# Nanobody variants against a cyanobacterial AIG2-like protein

The target was the gamma-glutamylcyclotransferase AIG2-like domain-containing protein from Cyanophyceae.

Target sequence: MKYIKVFVYGTLKPGEVNYQFYCAEYVVHFFPAVAKGVLYKLPIGYPAMTKGDSNVHGFVLLFKNPLVLSELDKLEDYHPKRSPEKNEYQRQIINTFSSDGKYLGKAWSYLMSQERVELLGSQILPGGLWKP

Starting nanobody, numbered sequentially along the chain: QVQLQESGGGLVQAGGSLRLSCAASRSNIAIPQVNWYRQPPGMQRELVATIILLGTTTYADSVKGRFTISRDRARNTVYLQMNSLKPEDTGVYYCNAITTDRGGLLIKDYWGQGTQVTVSS

All structures and binding outcomes described here were computed predictions rather than measurements.

## S27->A

The first candidate changed S27, a CDR1 residue that only grazed the target's K74. With S27->A, the complex was predicted to hold together about as before, and the starting design was retained. Alanine made the same marginal contact, suggesting that the serine hydroxyl contributed little.

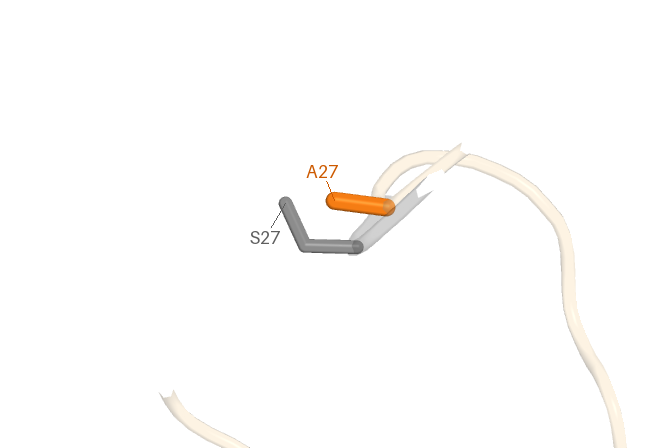
Close-up of S27->A, with the old side chain in gray and the new one in orange; target residues, blue in these close-ups, are too distant to be drawn here. In every panel, a dashed line is a polar contact in that particular model; the text counts only contacts that most of the models share.

## R102->Q

In CDR3, R102 lay against the target's Y46, E76 and Y89, and its backbone hydrogen-bonded to the target's T11 and N18. Applied to the starting design, R102->Q was predicted to disfavor binding, and it was dropped. No reliable binding mode emerged. Glutamine has the same backbone groups, so the loss probably reflected arginine's longer reach and positive charge, which suit this aromatic and acidic patch.

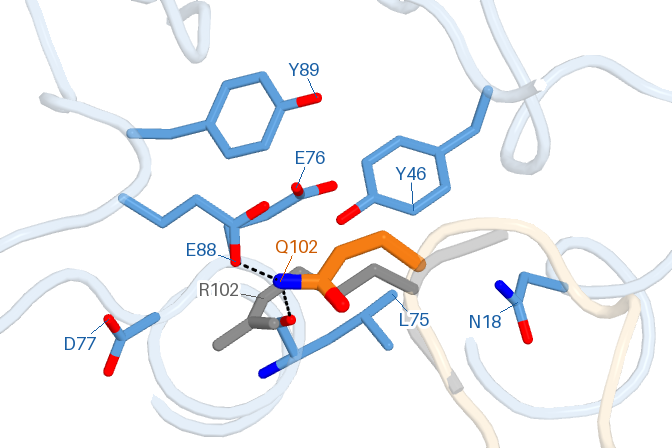
Close-up of R102->Q with target residues N18, Y46, L75, E76, D77, E88 and Y89.

## N28->D and K108->R

N28 in CDR1 lightly touched the target's K74 and H79, while K108 in CDR3 had no persistent contact. The binder bearing N28->D and K108->R was predicted to stick better than the starting design and became the best design so far.

D28 only brushed the target's K74, and R108 made no steady contact. A negative charge near that lysine may have helped, but the contacts did not explain the gain, and neither change could be credited alone.

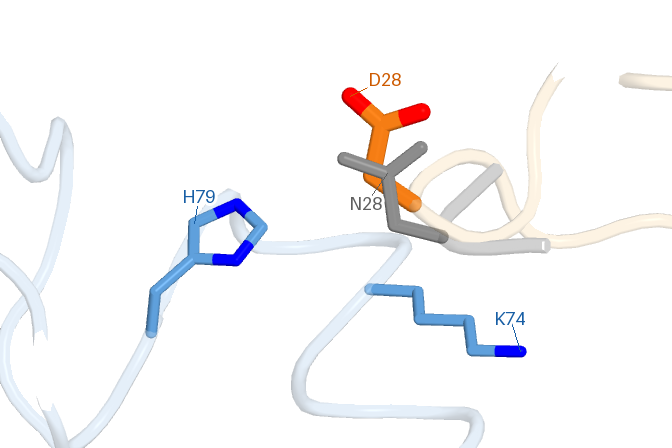
Close-up of N28->D with target residues K74 and H79.

## D28->Y

The next candidate replaced the new D28, with its faint contact to the target's K74, by tyrosine. D28->Y likely made the nanobody a tighter binder than the best design so far, according to the prediction, and was carried forward.

Y28 rested against the target's K74 and H79 and hydrogen-bonded to the backbone of the target's Y78, although the binder's S27 lost a backbone hydrogen bond to K74. The large ring probably bridged a gap that aspartate could not, providing both a packing surface and a hydroxyl able to reach the target loop.

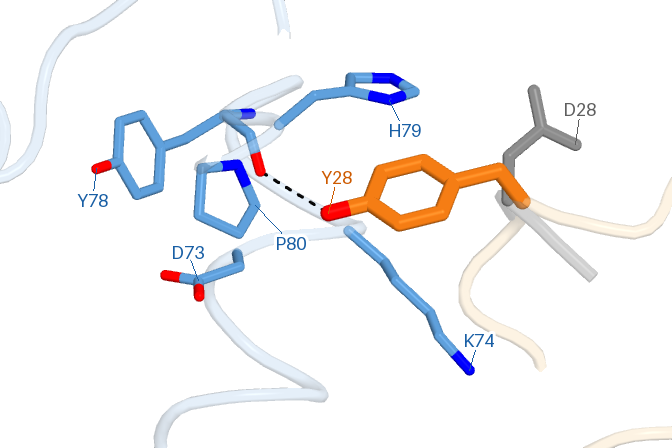
Close-up of D28->Y with target residues D73, K74, Y78, H79 and P80.

## I52->T

I52 in CDR2 lay against the target's E25. The computed verdict on I52->T was that it was inconsequential, and isoleucine stayed.

T52 formed a hydrogen bond to the target's Y26. The binder's L53 gained a backbone hydrogen bond to the same residue, and its T56 switched hydrogen-bonding partners from Y26 to E25. The polar contacts thus appeared to rearrange without a net benefit.

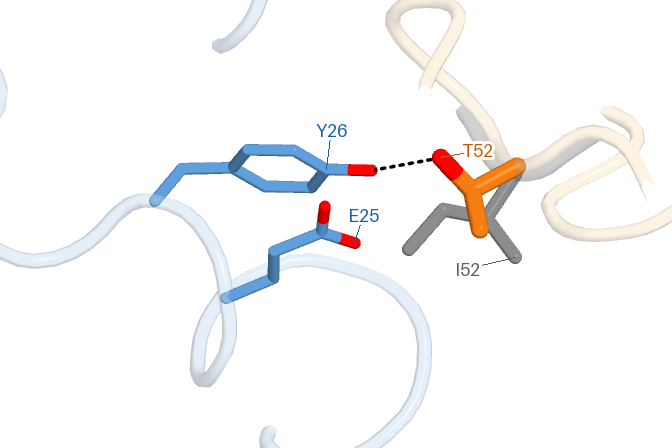
Close-up of I52->T with target residues E25 and Y26.

## P32->L and L54->A

P32 in CDR1 sat against the target's F21 and Y22. L54 in CDR2 nestled among the target's Y26, N65, L67 and V68, with a backbone hydrogen bond to Y26. Owing to P32->L and L54->A together, the modelled complex weakened sharply, and both changes were discarded.

The candidate had no dependable docked structure. Alanine would leave much of a largely hydrophobic patch uncovered, while leucine would add bulk and remove proline's restraint on CDR1. Either could have caused the loss.

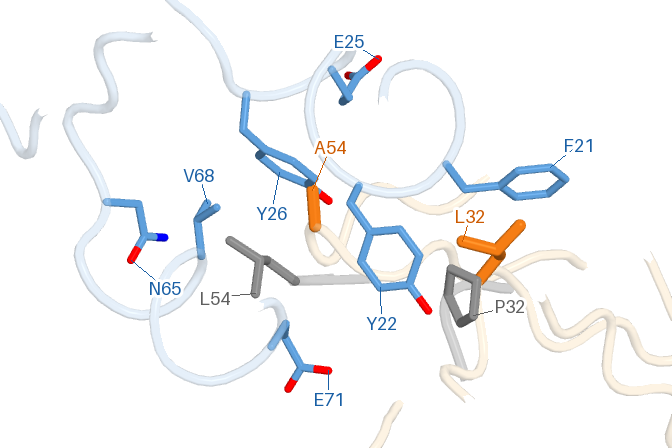
Close-up of P32->L and L54->A, laid onto the earlier design's pose, with target residues F21, Y22, E25, Y26, N65, V68 and E71.

## I29->E

I29 in CDR1 made only glancing contact with the target's K74. Applied to the best design so far, I29->E strongly disfavored predicted binding and was rejected.

The candidate could not be placed on the target with confidence, and the small original contact did not account for so large an effect. Isoleucine may have supported the loop by packing within the nanobody, a role poorly suited to a charged side chain.

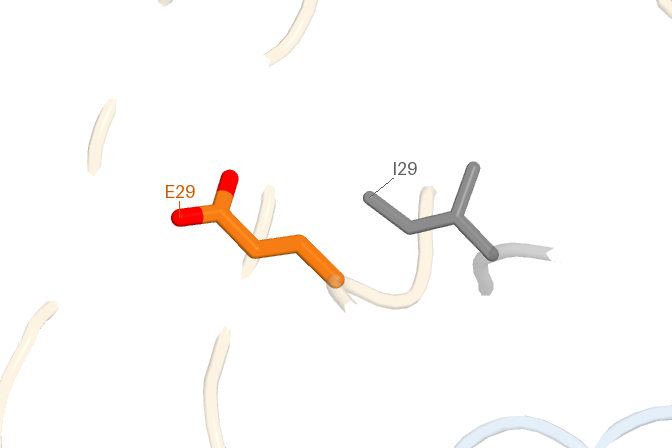
Close-up of I29->E, laid onto the earlier design's pose, with no target residue near enough to be drawn.

## G55->T and G104->D

G55 in CDR2 skimmed the target's Y26, and G104 in CDR3 skimmed the target's T11, V17 and N18. The binder bearing G55->T and G104->D was expected to stick far worse than the best design so far, so both glycines were kept.

No convincing pose was obtained. Branched threonine might have strained a CDR2 turn, or aspartate might have placed an unwelcome charge near the target. The pairing left these possibilities unresolved.

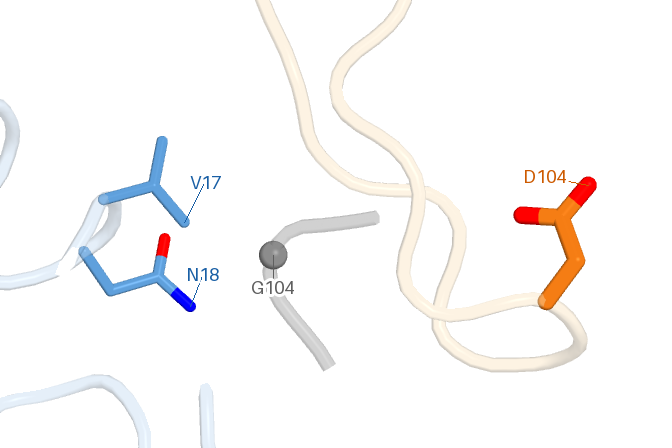
Close-up of G104->D, laid onto the earlier design's pose, with target residues V17 and N18.

## T56->R

T56 in CDR2 hydrogen-bonded to the target's Y26. T56->R was predicted to give a tighter binder, and this candidate became the best design so far.

R56 formed a salt bridge with the target's E25. Pairing a long, positive side chain with that glutamate apparently outweighed the loss of threonine's hydrogen bond and of the contact between the binder's A30 and the target's K74.

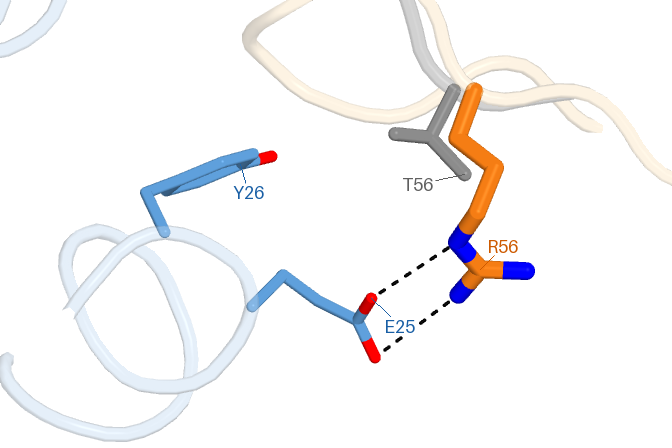
Close-up of T56->R with target residues E25 and Y26.

## I52->F and L106->N

I52 now lay against both E25 and Y26 of the target, whereas L106 in CDR3 had no lasting contact. Evaluated together, I52->F and L106->N were judged beneficial in the prediction, and both were carried forward.

The contacts offered no explanation. F52 touched the same target residues only lightly, N106 made no steady contact, and the binder's L54 lost its backbone hydrogen bond to the target's Y26. An indirect effect on loop shape was possible, but could not be assigned to either change.

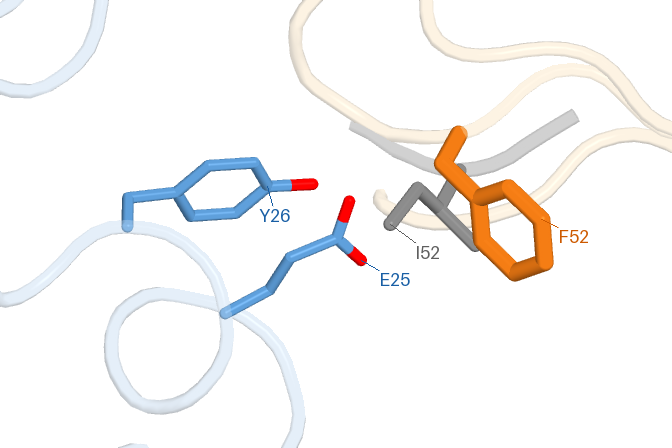
Close-up of I52->F with target residues E25 and Y26.

## Y28->K and L54->I

Y28 by now contacted the target's D73, K74, Y78 and H79 and retained its hydrogen bond to the Y78 backbone. L54 covered the target's Y26, N65, L67 and V68. With Y28->K and L54->I, the predicted complex weakened greatly, and neither change was kept.

No trustworthy binding mode was found. Lysine would remove the ring and bring a like charge toward the target's K74, while isoleucine, branching closer to the backbone, might fit the leucine site poorly. Their contributions could not be separated.

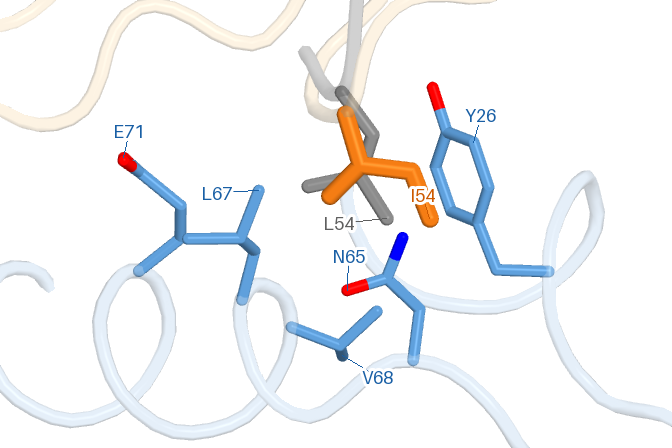
Close-up of L54->I with target residues Y26, N65, L67, V68 and E71.

## R56->T

R56 lay along the target's E25 and formed a salt bridge with it. Restoring threonine through R56->T disfavored binding in the model, and arginine was retained.

T56 still hydrogen-bonded to the target's E25, but a neutral hydroxyl apparently could not replace the charge pair and its accompanying packing. Arginine was therefore preferred here both before and after I52->F and L106->N were added.

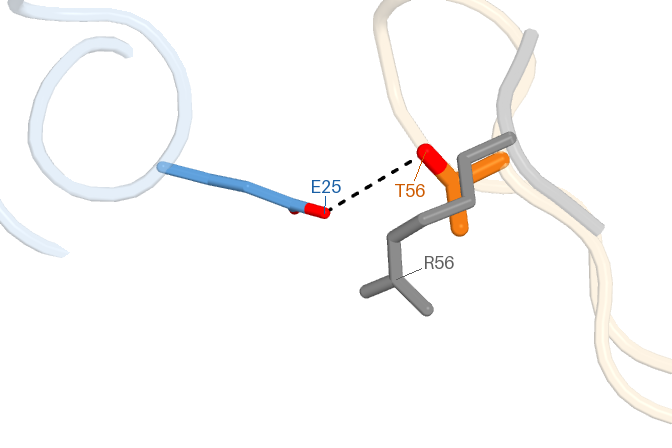
Close-up of R56->T with target residue E25.

## P32->F

This candidate changed only P32, which rested on the target's F21 and Y22. The binder bearing P32->F was predicted to stick less well than the best design so far and was set aside.

F32 contacted the same aromatic residues, and new contacts appeared elsewhere, including a hydrogen bond from the binder's T99 to the target's Y22. The contacts therefore did not explain the decline. Proline's compact, rigid ring may have mattered more than added surface, consistent with the earlier candidate containing P32->L.

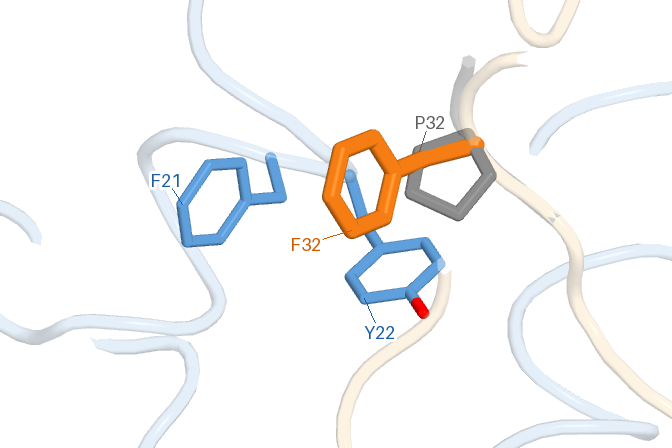
Close-up of P32->F with target residues F21 and Y22.

## G104->M

G104 in CDR3 lay at the fringe of the target's T11, V17 and N18. G104->M likely left the binder neither tighter nor looser, according to the prediction, and glycine was kept.

M104 made no stable contact, but the surrounding loop traded interactions. The binder's L105 gained contact with the target's G45 and Y46, while T100 lost the target's F21, and R102 lost packing against the target's E88 and its backbone hydrogen bond to N18. These shifts seemed to cancel. Glycine was evidently not required here, so the earlier loss with G55->T and G104->D probably did not arise simply from adding a side chain at 104.

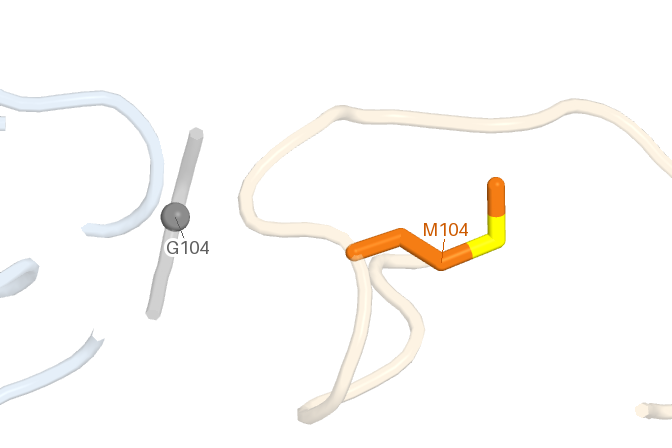
Close-up of G104->M, with the old binder laid onto the new pose and no target residue near enough to be drawn.

## Y28->Q and I98->Y

Y28 engaged the target's D73, K74, Y78 and H79, while I98 in CDR3 just reached the target's F21. The computed verdict on Y28->Q with I98->Y was strongly detrimental, and both were rejected.

Q28 retained contact only with the target's H79, and Y98 found no steady partner. The binder's R102 gained a salt bridge to the target's D77 but lost its backbone hydrogen bond to N18. Losing the Y28 interactions plausibly contributed, although the bulkier residue at 98 may also have disturbed CDR3.

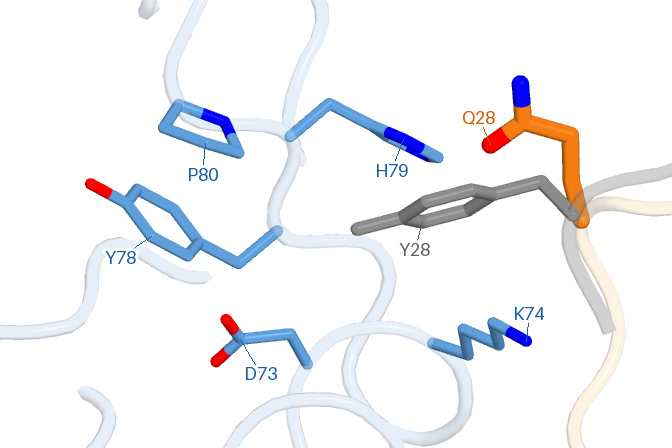
Close-up of Y28->Q with target residues D73, K74, Y78, H79 and P80.

## The best design and the target's preferences

The best design overall carried N28->Y, I52->F, T56->R, L106->N and K108->R. It was predicted to bind far better than the starting nanobody, with a confidently modelled interface.

Final sequence: QVQLQESGGGLVQAGGSLRLSCAASRSYIAIPQVNWYRQPPGMQRELVATIFLLGRTTYADSVKGRFTISRDRARNTVYLQMNSLKPEDTGVYYCNAITTDRGGLNIRDYWGQGTQVTVSS

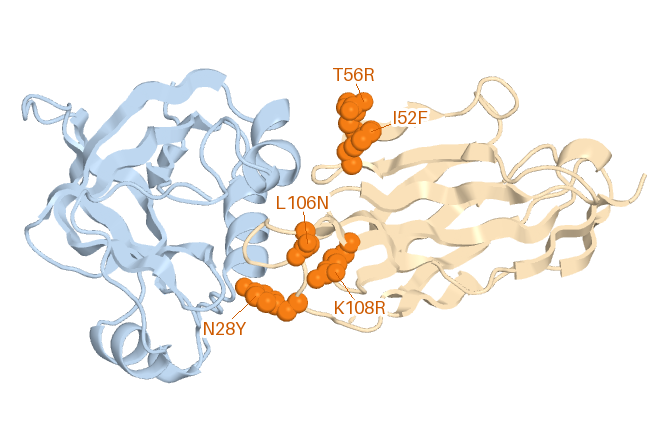
The whole final complex, with the target in pale blue, the binder in pale orange and side chains that differ from the start as orange spheres.

The predictions favored a tyrosine at binder position 28, covering the target's K74 and H79 and hydrogen-bonding to the Y78 backbone. They also favored long, positive side chains facing the target's acidic residues: R56 at E25, and R102 at E88 and the nearby Y46. The framework residue R73 paired similarly with the target's E71, though it was never varied.

Nonpolar packing carried much of the remaining interface. The binder's A30, P32, T100 and I107 covered the target's F21 and Y22, with T100 also hydrogen-bonding to N18. The binder's L53 and L54 met the target's Y26, with L54 extending to L67 and V68. Positions 27, 52 and 104 tolerated the single changes tried.

The predictions argued against glutamate at binder position 29, a bulky replacement for P32, and shorter neutral residues in place of R56 or R102. They also supported keeping L54 and G55, although that evidence came only from paired changes.